Engineer: The surface this binder covers, on a bacterial SRPBCC family protein, is mostly helical, with adjoining loops and a little strand, and mixes charged and nonpolar side chains.

The target sequence is: MRANTEHVTINVDHRHLFAFLADPGNLPKWAVGFCRAIRRDGDRWFVQTPQGEVAIRYLTNPNLGTIDFYISLGPGIEVAAFSRIMPNGNGSEYVFTQFQASSISDDVFEAQVRALKEELVVLRALMHAQAACPA

The starting minibinder, 71 residues long, is: MEENEYVARALLRAARRGRHPSPEAAEAYIRDILEYFSRDSIEEMLEYAKEKDGENENVRFLAEIFESALS

The two are predicted to dock like this:
């Protein structure tokens, strides 16, 4: 299975970054290529993507700084993405690994890779803007 | 490249025609994101959009959303 790993340095406290990223309600604010909207239904979360609605499940460990995403793409089709927030001095390093689901073409996966790169820049910009001008 | 310029460019792509069921849906999506940015940040995004404004309808559409969010 093809994999792609991206990383970004973000100059905010790692616990603050973790709290932001661990909340599924914040996904549309940074994952702008993937997530147009997110809704909760009981204990489940559903993401409106450009290709339709998918279920997503977060598995988090605040002590390790890990956030694992399990995405249901259809009946019997699930893909995972794995991420970790690490301390970097007084700031953070965020690492995100995505995989090409068997149901998607190389062209679609390459578009997802470009989207992830952009999304991590949006995340950094959002976090830095909040830090520079706390509301 | 300044952070708010990156956000404005990413939102331009996210708001493109064909990515949402209607222009109204795209606007609602962008406004939900902007609720989490400071007024100063949105003003910076607007200034970058004006610098790129010309005959490009997508840039003008995004700038109008920024202006509406500031009003």
């Amino acid at each position: 299975m093809r994999a792609n790993t991206e990383h970004v340095t973000i100059n905010v406290d790692h616990r603050h970054l973790f709290a932001f990223l661990a909340d599924p309600g914040n996904l549309p604010k940074w994952a702008v290529g993937f997530c147009r909207a997110i809704r909760r239904d009981g204990d489940r979360w559903f993401v409106q993507t450009p290709q339709g609605e998918v279920a997503i499940r977060y598995l988090t460990n605040p002590n390790l700084g890990t956030i694992d995403f399990y995405i249901s793409l259809g009946p019997g089709i699930e893909v995972a993405a794995f991420s970790r927030i690490m301390p970097n001095g007084n700031g953070s390093e965020y690492v995100f690994t995505q995989f090409q689901a068997s149901s998607i073409s190389d062209d679609v996966f390459e578009a997802q890779v470009r989207a992830l790169k952009e999304e991590l820049v949006v995340l950094r910009a959002l976090m830095h803007a909040q830090a520079a001008c706390p509301a | 490249m300044e952070e708010n310029e990156y956000v404005a460019r990413a939102l331009l792509r996210a708001a493109r025609r064909g990515r949402h069921p209607s222009p109204e849906a795209a606007e609602a999506y962008i406004r939900d994101i902007l609720e989490y940015f400071s007024r100063d940040s949105i003003e910076e995004m607007l200034e970058y959009a004006k610098e790129k404004d010309g005959e490009n309808e997508n840039v003008r559409f995004l700038a109008e959303i920024f202006e509406s969010a500031l009003s």

Analyst: All the structures and binding outcomes here are computed predictions, and none has been measured. Each mutant is compared with the incumbent, the best design so far.

Engineer: Estimate whether R13K/P21E/A63I improves, impairs or maintains binding. Binder R13 lies against target E118 in a salt bridge, P21 grazes target R36, and A63 has no stable contact.

Analyst: It likely maintains binding, so the starting design stays. Lysine preserves the positive charge, but the mutant's placement is too uncertain to say whether the bridge survives.

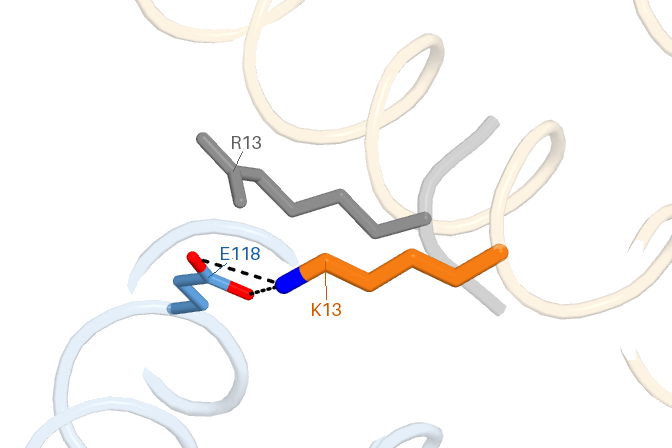
R13K is shown near target E118, with the old side chain gray, the new one orange and the target's residues blue. Dashes in these pictures mark polar contacts in a single prediction; the discussion ignores those that don't recur across predictions.

Engineer: Is R9K/A14V/Y29Q expected to make a weaker binder? Binder R9 has no steady partner, and A14 brushes target V32. Binder Y29 rests on target P28, V32 and R36 and hydrogen-bonds to the P28 backbone.

Analyst: It is predicted to be far stronger, in fact, and becomes the incumbent. Binder Q29 hydrogen-bonds to the backbones of both target P28 and C35 while still resting on R36. Binder V14 packs against target V32, and K9 just reaches target E118. Binder I33 and Y36 also gain contact with target K29 and F20, respectively. Glutamine's amide can both donate and accept hydrogen bonds, which plausibly suits exposed backbone, while valine adds nonpolar surface. No single change can take the credit.

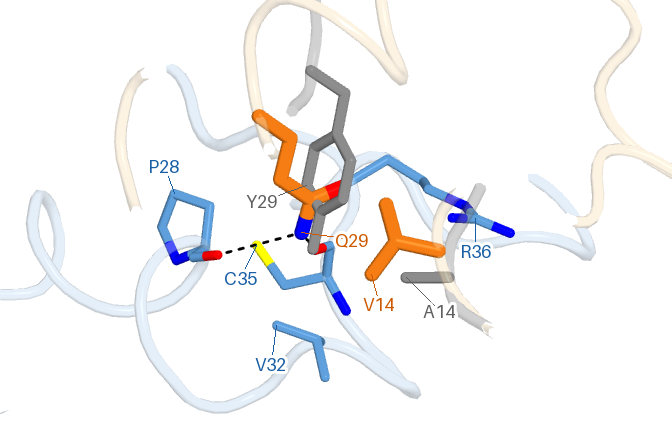
Y29Q and A14V are shown with target P28, V32, C35 and R36.

Engineer: Rank E3Q against the incumbent. In the first helix, binder E3 forms a salt bridge with target R124, lies against A125 and hydrogen-bonds to H128.

Analyst: The incumbent is predicted to bind far more strongly, and the mutant cannot be placed reliably. Glutamine has nearly glutamate's shape without its charge, so this lone change suggests that the attraction to target R124 matters.

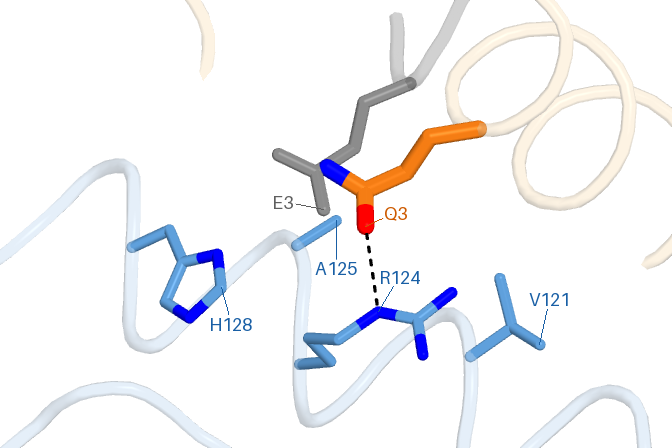
E3Q is shown with target V121, R124, A125 and H128.

Engineer: What is your estimate for E3Y/Y6H/Y36N? Binder E3 pairs with target R124, and Y6 covers target V121. In the second helix, binder Y36 touches target F20, K29, L126 and Q130, with a hydrogen bond to K29.

Analyst: It likely impairs binding greatly. No dependable pose emerges. Losing the acid could be enough, though asparagine is also probably too short to span the patch that tyrosine covers.

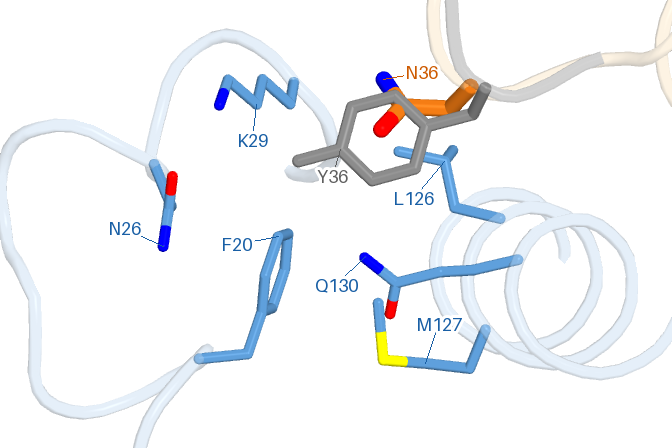
Y36N is overlaid on the incumbent's pose near target F20, K29, L126 and Q130.

Engineer: Would R19Y/D32R/F37K weaken predicted binding? Binder R19 and D32 lightly touch target P50 and K29, respectively. Binder F37, in a loop, sits on target A125, L126 and A129.

Analyst: Yes, it is predicted to be much weaker, with no trustworthy placement. Lysine would bring a charge onto a nonpolar patch, and binder R32 might repel target K29, but these effects cannot be separated.

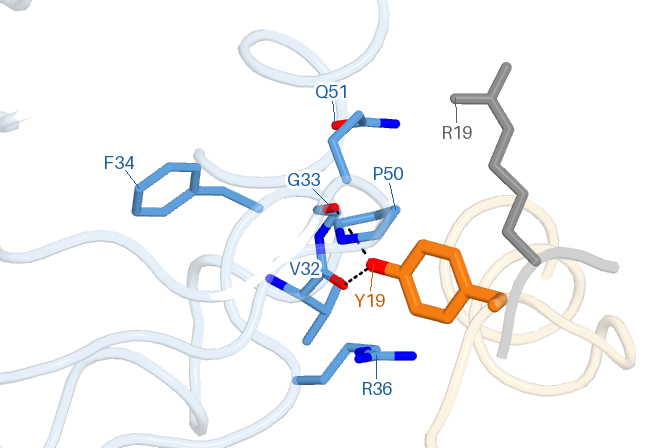
R19Y is shown with target V32, G33, R36 and P50.

Engineer: Which is predicted to bind more strongly, E3D/R13K/Q29H or the incumbent? Binder E3 contacts target R124, A125 and H128, and R13 bridges to target E118. Binder Q29 bonds to the target backbone at P28 and C35.

Analyst: The incumbent, by prediction. Both salt bridges survive, but binder D3 loses target A125 and H128, and binder A10 comes off target E118. Binder H29 keeps target P28 and R36 but lacks the bond to C35. A rigid ring may serve those backbone groups less well than an amide, although the other changes could contribute.

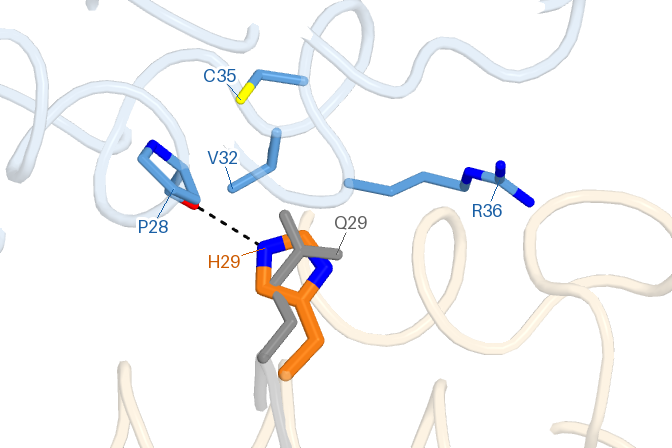
Q29H is shown with target P28, V32, C35 and R36.

Engineer: Estimate the effect of E3S/R13N/Q29K, which replaces the same binder residues facing target R124, E118 and the P28 and C35 backbones.

Analyst: It likely impairs binding severely, and the pose is unresolved. Serine and asparagine cannot form salt bridges, and lysine's side chain cannot accept a hydrogen bond, so any of these sites may suffer.

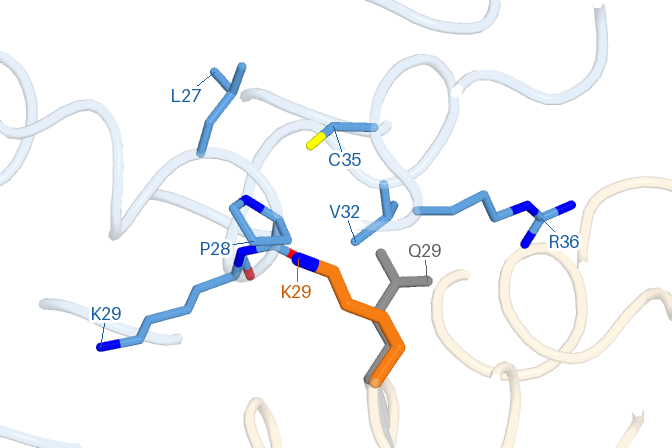
Q29K is overlaid on the incumbent's pose near target P28, V32, C35 and R36.

Engineer: Is Q29D alone modelled as a weaker binder? It replaces the glutamine that holds those backbone groups and leans on target R36.

Analyst: Yes, far weaker in the prediction, with no reliable contacts to inspect. Aspartate is shorter and its side chain cannot donate a hydrogen bond. I infer that reach and bonding pattern count for more here than a charge opposite to target R36.

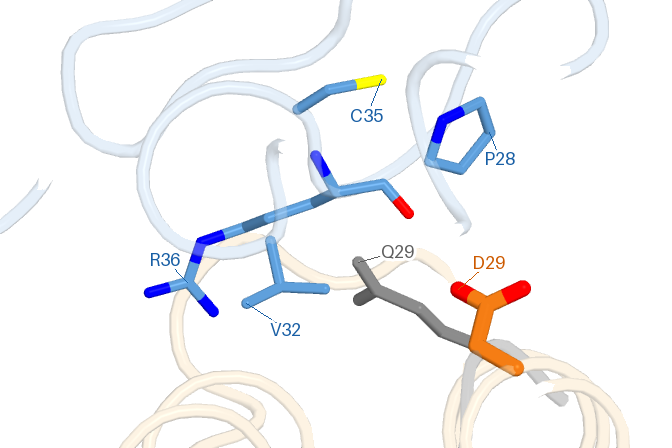
Q29D is shown with target P28, V32, C35 and R36.

Engineer: Rank A10L/D32N/F37Y against the incumbent. Binder A10 sits against target E118, D32 skims target K29, and F37 covers target A125, L126 and A129.

Analyst: The incumbent is expected to bind much more strongly. The mutant finds no convincing position. Leucine may crowd a space suited to alanine, or tyrosine's hydroxyl may lack a partner on the nonpolar patch.

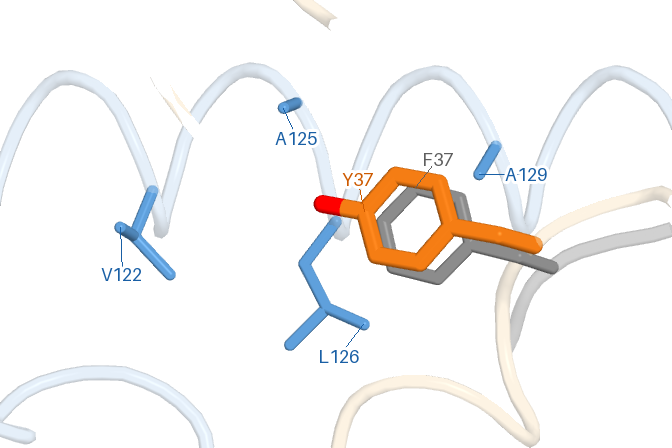
F37Y is shown with target V122, A125, L126 and A129.

Engineer: Is R13H/H20F/I33F expected to improve, impair or maintain binding? Binder R13 pairs with target E118, H20 touches target P50 and bonds to its backbone, and I33 lies along target K29.

Analyst: It likely impairs binding by a wide margin, leaving the placement uncertain. Mostly neutral histidine is a poor salt-bridge partner, and phenylalanine may be too bulky at binder position 33. Neither explanation is isolated.

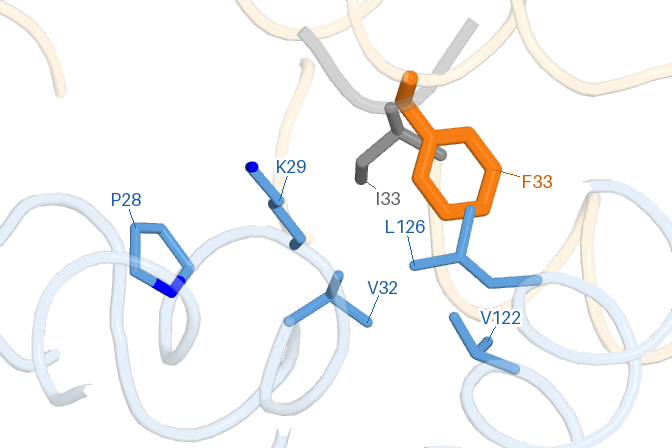
I33F is shown with target P28, K29, V32, V122 and L126.

Engineer: I wonder whether R17M weakens the computed binding. Binder R17, in the first helix, has no consistent target contact.

Analyst: It is predicted to strengthen it, and the mutant becomes the incumbent. Binder M17 settles against target P50, while binder R13 stops packing against target E118 but keeps the salt bridge. Methionine's flexible, nonpolar chain probably suits the proline ring, recruiting a position that had been idle.

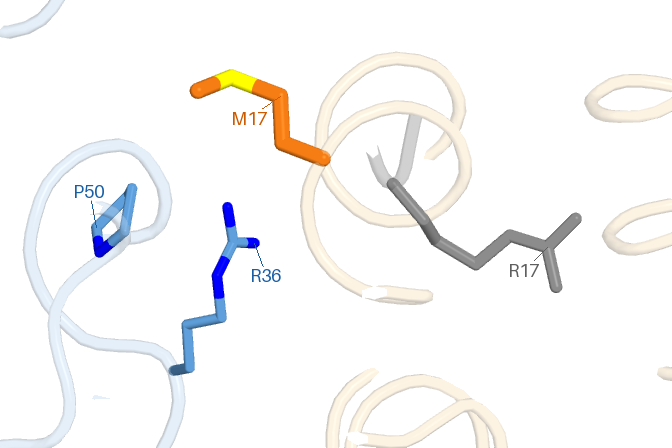
R17M is shown with target R36 and P50.

Engineer: How does R13K/H20A/P21E rank against that incumbent? Binder R13 bridges to target E118, H20 now has no stable contact, and P21 grazes target R36.

Analyst: The mutant appears stronger in the prediction and is carried forward. Binder K13 keeps the bridge, A20 and E21 make no lasting contact, and A10 loses its packing against target E118. The contacts do not explain the gain. R13K and P21E also belong to the earlier neutral mutant, so the surrounding sequence may matter.

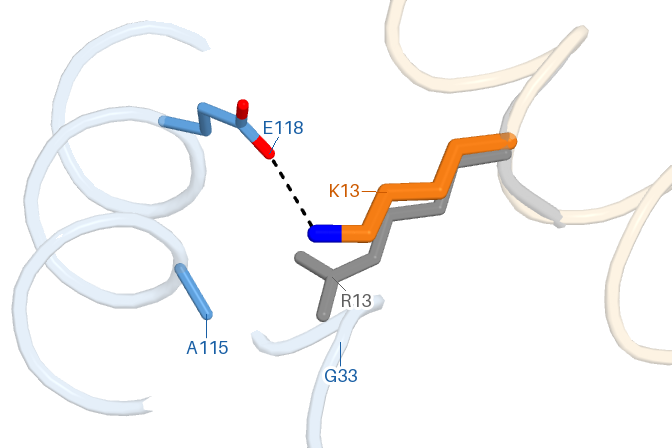
R13K is shown with target G33, A115 and E118.

Engineer: Estimate what E3V/A10V/I33L does. Binder E3 still contacts target R124, A125 and H128, A10 now brushes target V32 and V122, and I33 rests on target K29.

Analyst: It likely impairs binding heavily, and no pose is credible. Removing the acid is again a plausible cause, so this says little about the other changes individually.

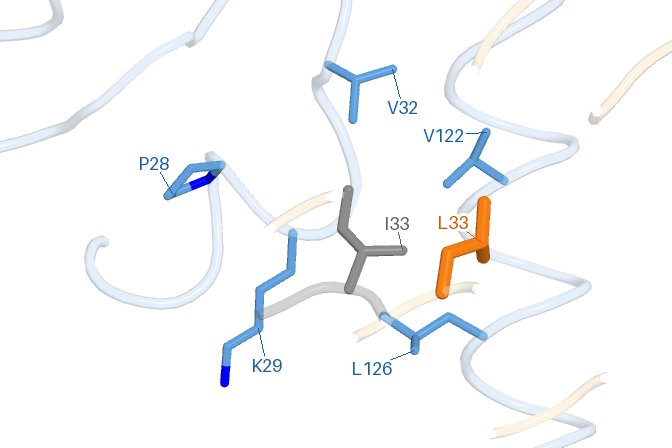
I33L is shown with target P28, K29, V32, V122 and L126.

Engineer: Is E3R/A10S/F37Y predicted to be weaker? Binder E3 pairs with target R124, A10 skims target V32 and V122, and F37 lies on target A125, L126 and A129.

Analyst: Yes, its computed binding is far weaker, with no settled placement. Arginine would face target R124 with a like charge, and both new hydroxyls would meet nonpolar surroundings. Both mutants containing F37Y fare badly, but neither isolates it.

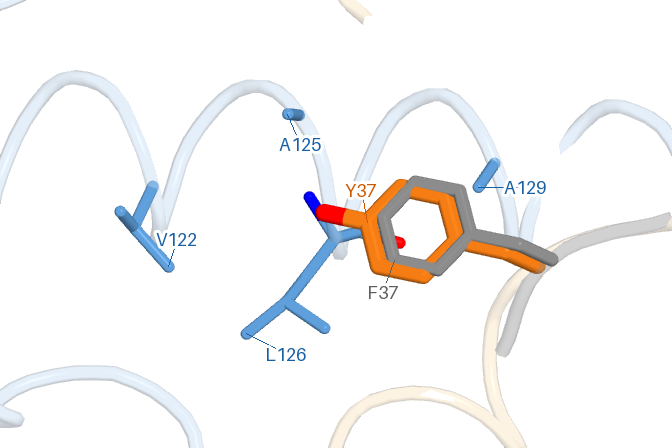
F37Y is overlaid on the incumbent's pose near target V122, A125, L126 and A129.

Engineer: Which is modelled as stronger, M17A/A25L/I33T or the incumbent? Binder M17 covers target P50 and bonds through its own backbone to target R36. Binder A25 has no steady contact, and I33 lies against target K29.

Analyst: The incumbent, by a large predicted margin. The pose shifts, and binder E3 loses its bond to target H128. Binder A17 only grazes target R36, L25 brushes target R36, A37 and Q48, and T33 hydrogen-bonds to the backbone of target K29. That new bond apparently cannot make up for the nonpolar packing lost.

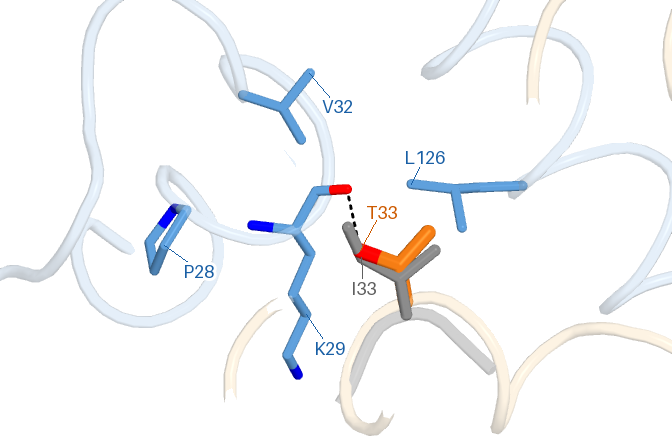
I33T is shown with target P28, K29, V32 and L126.

Engineer: What do you estimate for E2T/E5Q/F66I? These binder residues sit in the opening loop, first helix and fourth helix, and none steadily touches the target.

Analyst: It likely improves binding and becomes the incumbent. The replacements make no steady contact either, though binder M17 gains packing against target G33. An adjustment within the binder is possible, but the contacts leave the cause unclear.

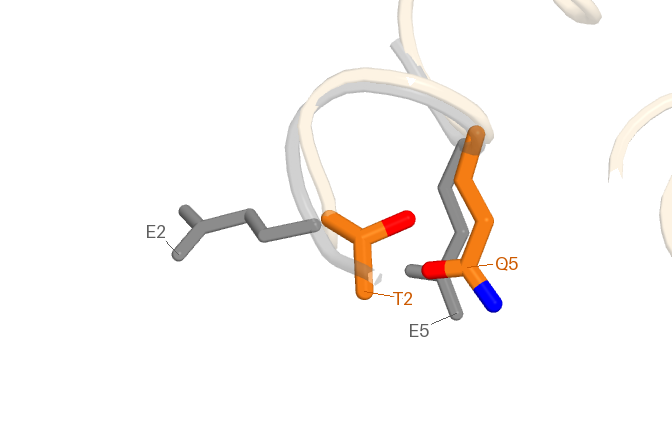
E2T and E5Q are shown, with no target residue close enough to draw.

Engineer: Is E3D/S41D/A69V expected to weaken binding? Binder E3 contacts target R124, A125 and H128. Binder S41 and A69, in the third and fourth helices, have no regular target partner.

Analyst: No, it is predicted to bind more strongly, and the changes are kept. Binder D3 retains the bridge to target R124 and packs against V121, while binder D41 and V69 stay out of steady contact. Binder Y6 and K9 now both lie against target E118, with K9 adding a salt bridge. The shorter acid may let the first helix sit differently. However, E3D also appears in an earlier losing mutant, so aspartate is not necessarily better than glutamate.

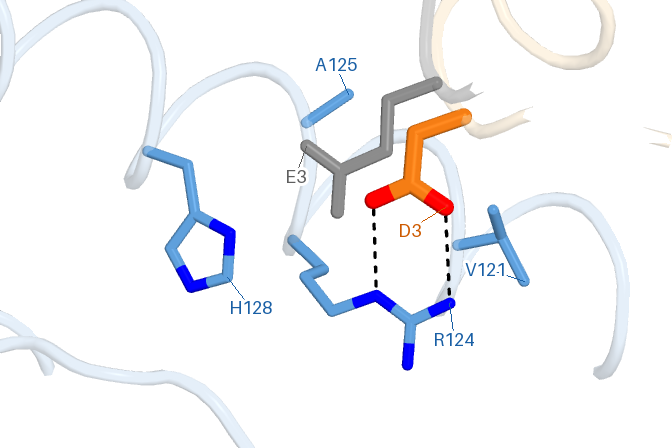
E3D is shown with target V121, R124, A125 and H128.

Engineer: Rank D3L/V7L/Q29R against the incumbent. Binder D3 contacts target V121 and R124, and V7 lightly touches target V122 and A125. Binder Q29 bonds to the target's P28 and C35 backbones and rests on P28 and R36.

Analyst: The incumbent is modelled as far stronger. The mutant has no dependable pose. Leucine removes the acid, and arginine replaces the amide with a long, positive side chain beside target R36. Either could account for the loss.

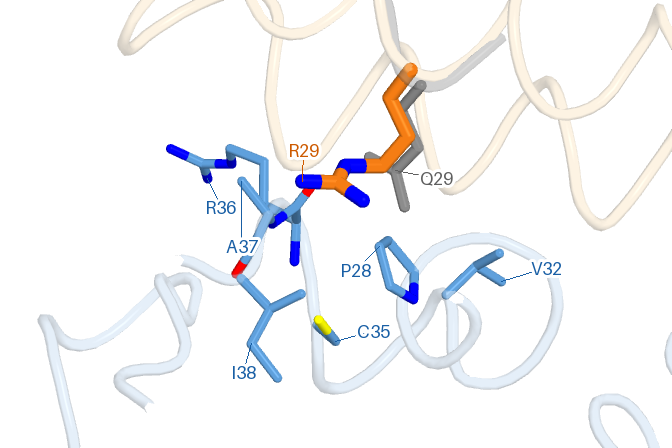
Q29R is overlaid on the incumbent's pose near target P28, V32, C35 and R36.

Engineer: Which design is best overall?

Analyst: The one carrying E2T/E3D/E5Q/R9K/R13K/A14V/R17M/H20A/P21E/Y29Q/S41D/F66I/A69V. It is predicted to bind far better than the start, with a confidently modelled interface.

Its sequence is: MTDNQYVAKALLKVARMGRAESPEAAEAQIRDILEYFSRDDIEEMLEYAKEKDGENENVRFLAEIIESVLS

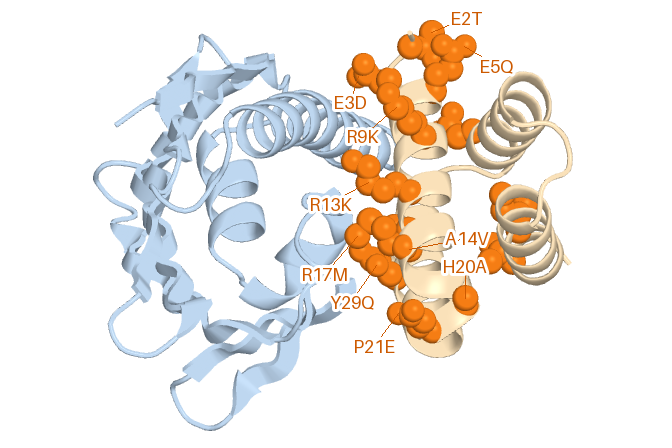
The whole final complex is shown with the target pale blue, the binder pale orange and side chains that differ from the start as orange spheres.

Engineer: What does this target want from a binder?

Analyst: The predictions favor complementary charges along the binder's first helix: an acid at position 3 for target R124, and positive side chains at 9 and 13, here lysines, for target E118. They also favor nonpolar packing from that helix, with binder Y6 on target V121 and E118, V14 on target V32, and M17 on target G33 and P50.

Further along, binder S22 hydrogen-bonds to target R36, and Q29 offers a neutral amide to the target backbone at P28 and C35. Binder I33 supplies a branched nonpolar chain against target K29. The binder's aromatic Y36 covers target F20, K29, L126 and Q130, and its F37 covers target A125, L126 and A129.

The clearest evidence, from single changes, favors keeping the charge at binder position 3, methionine over arginine at 17, and glutamine over aspartate at 29. Less certainly, because the changes come in groups, the predictions argue against histidine or positive residues at 29, larger side chains at 10, and replacing I33, Y36 or F37, whose packing small or polar side chains are unlikely to preserve.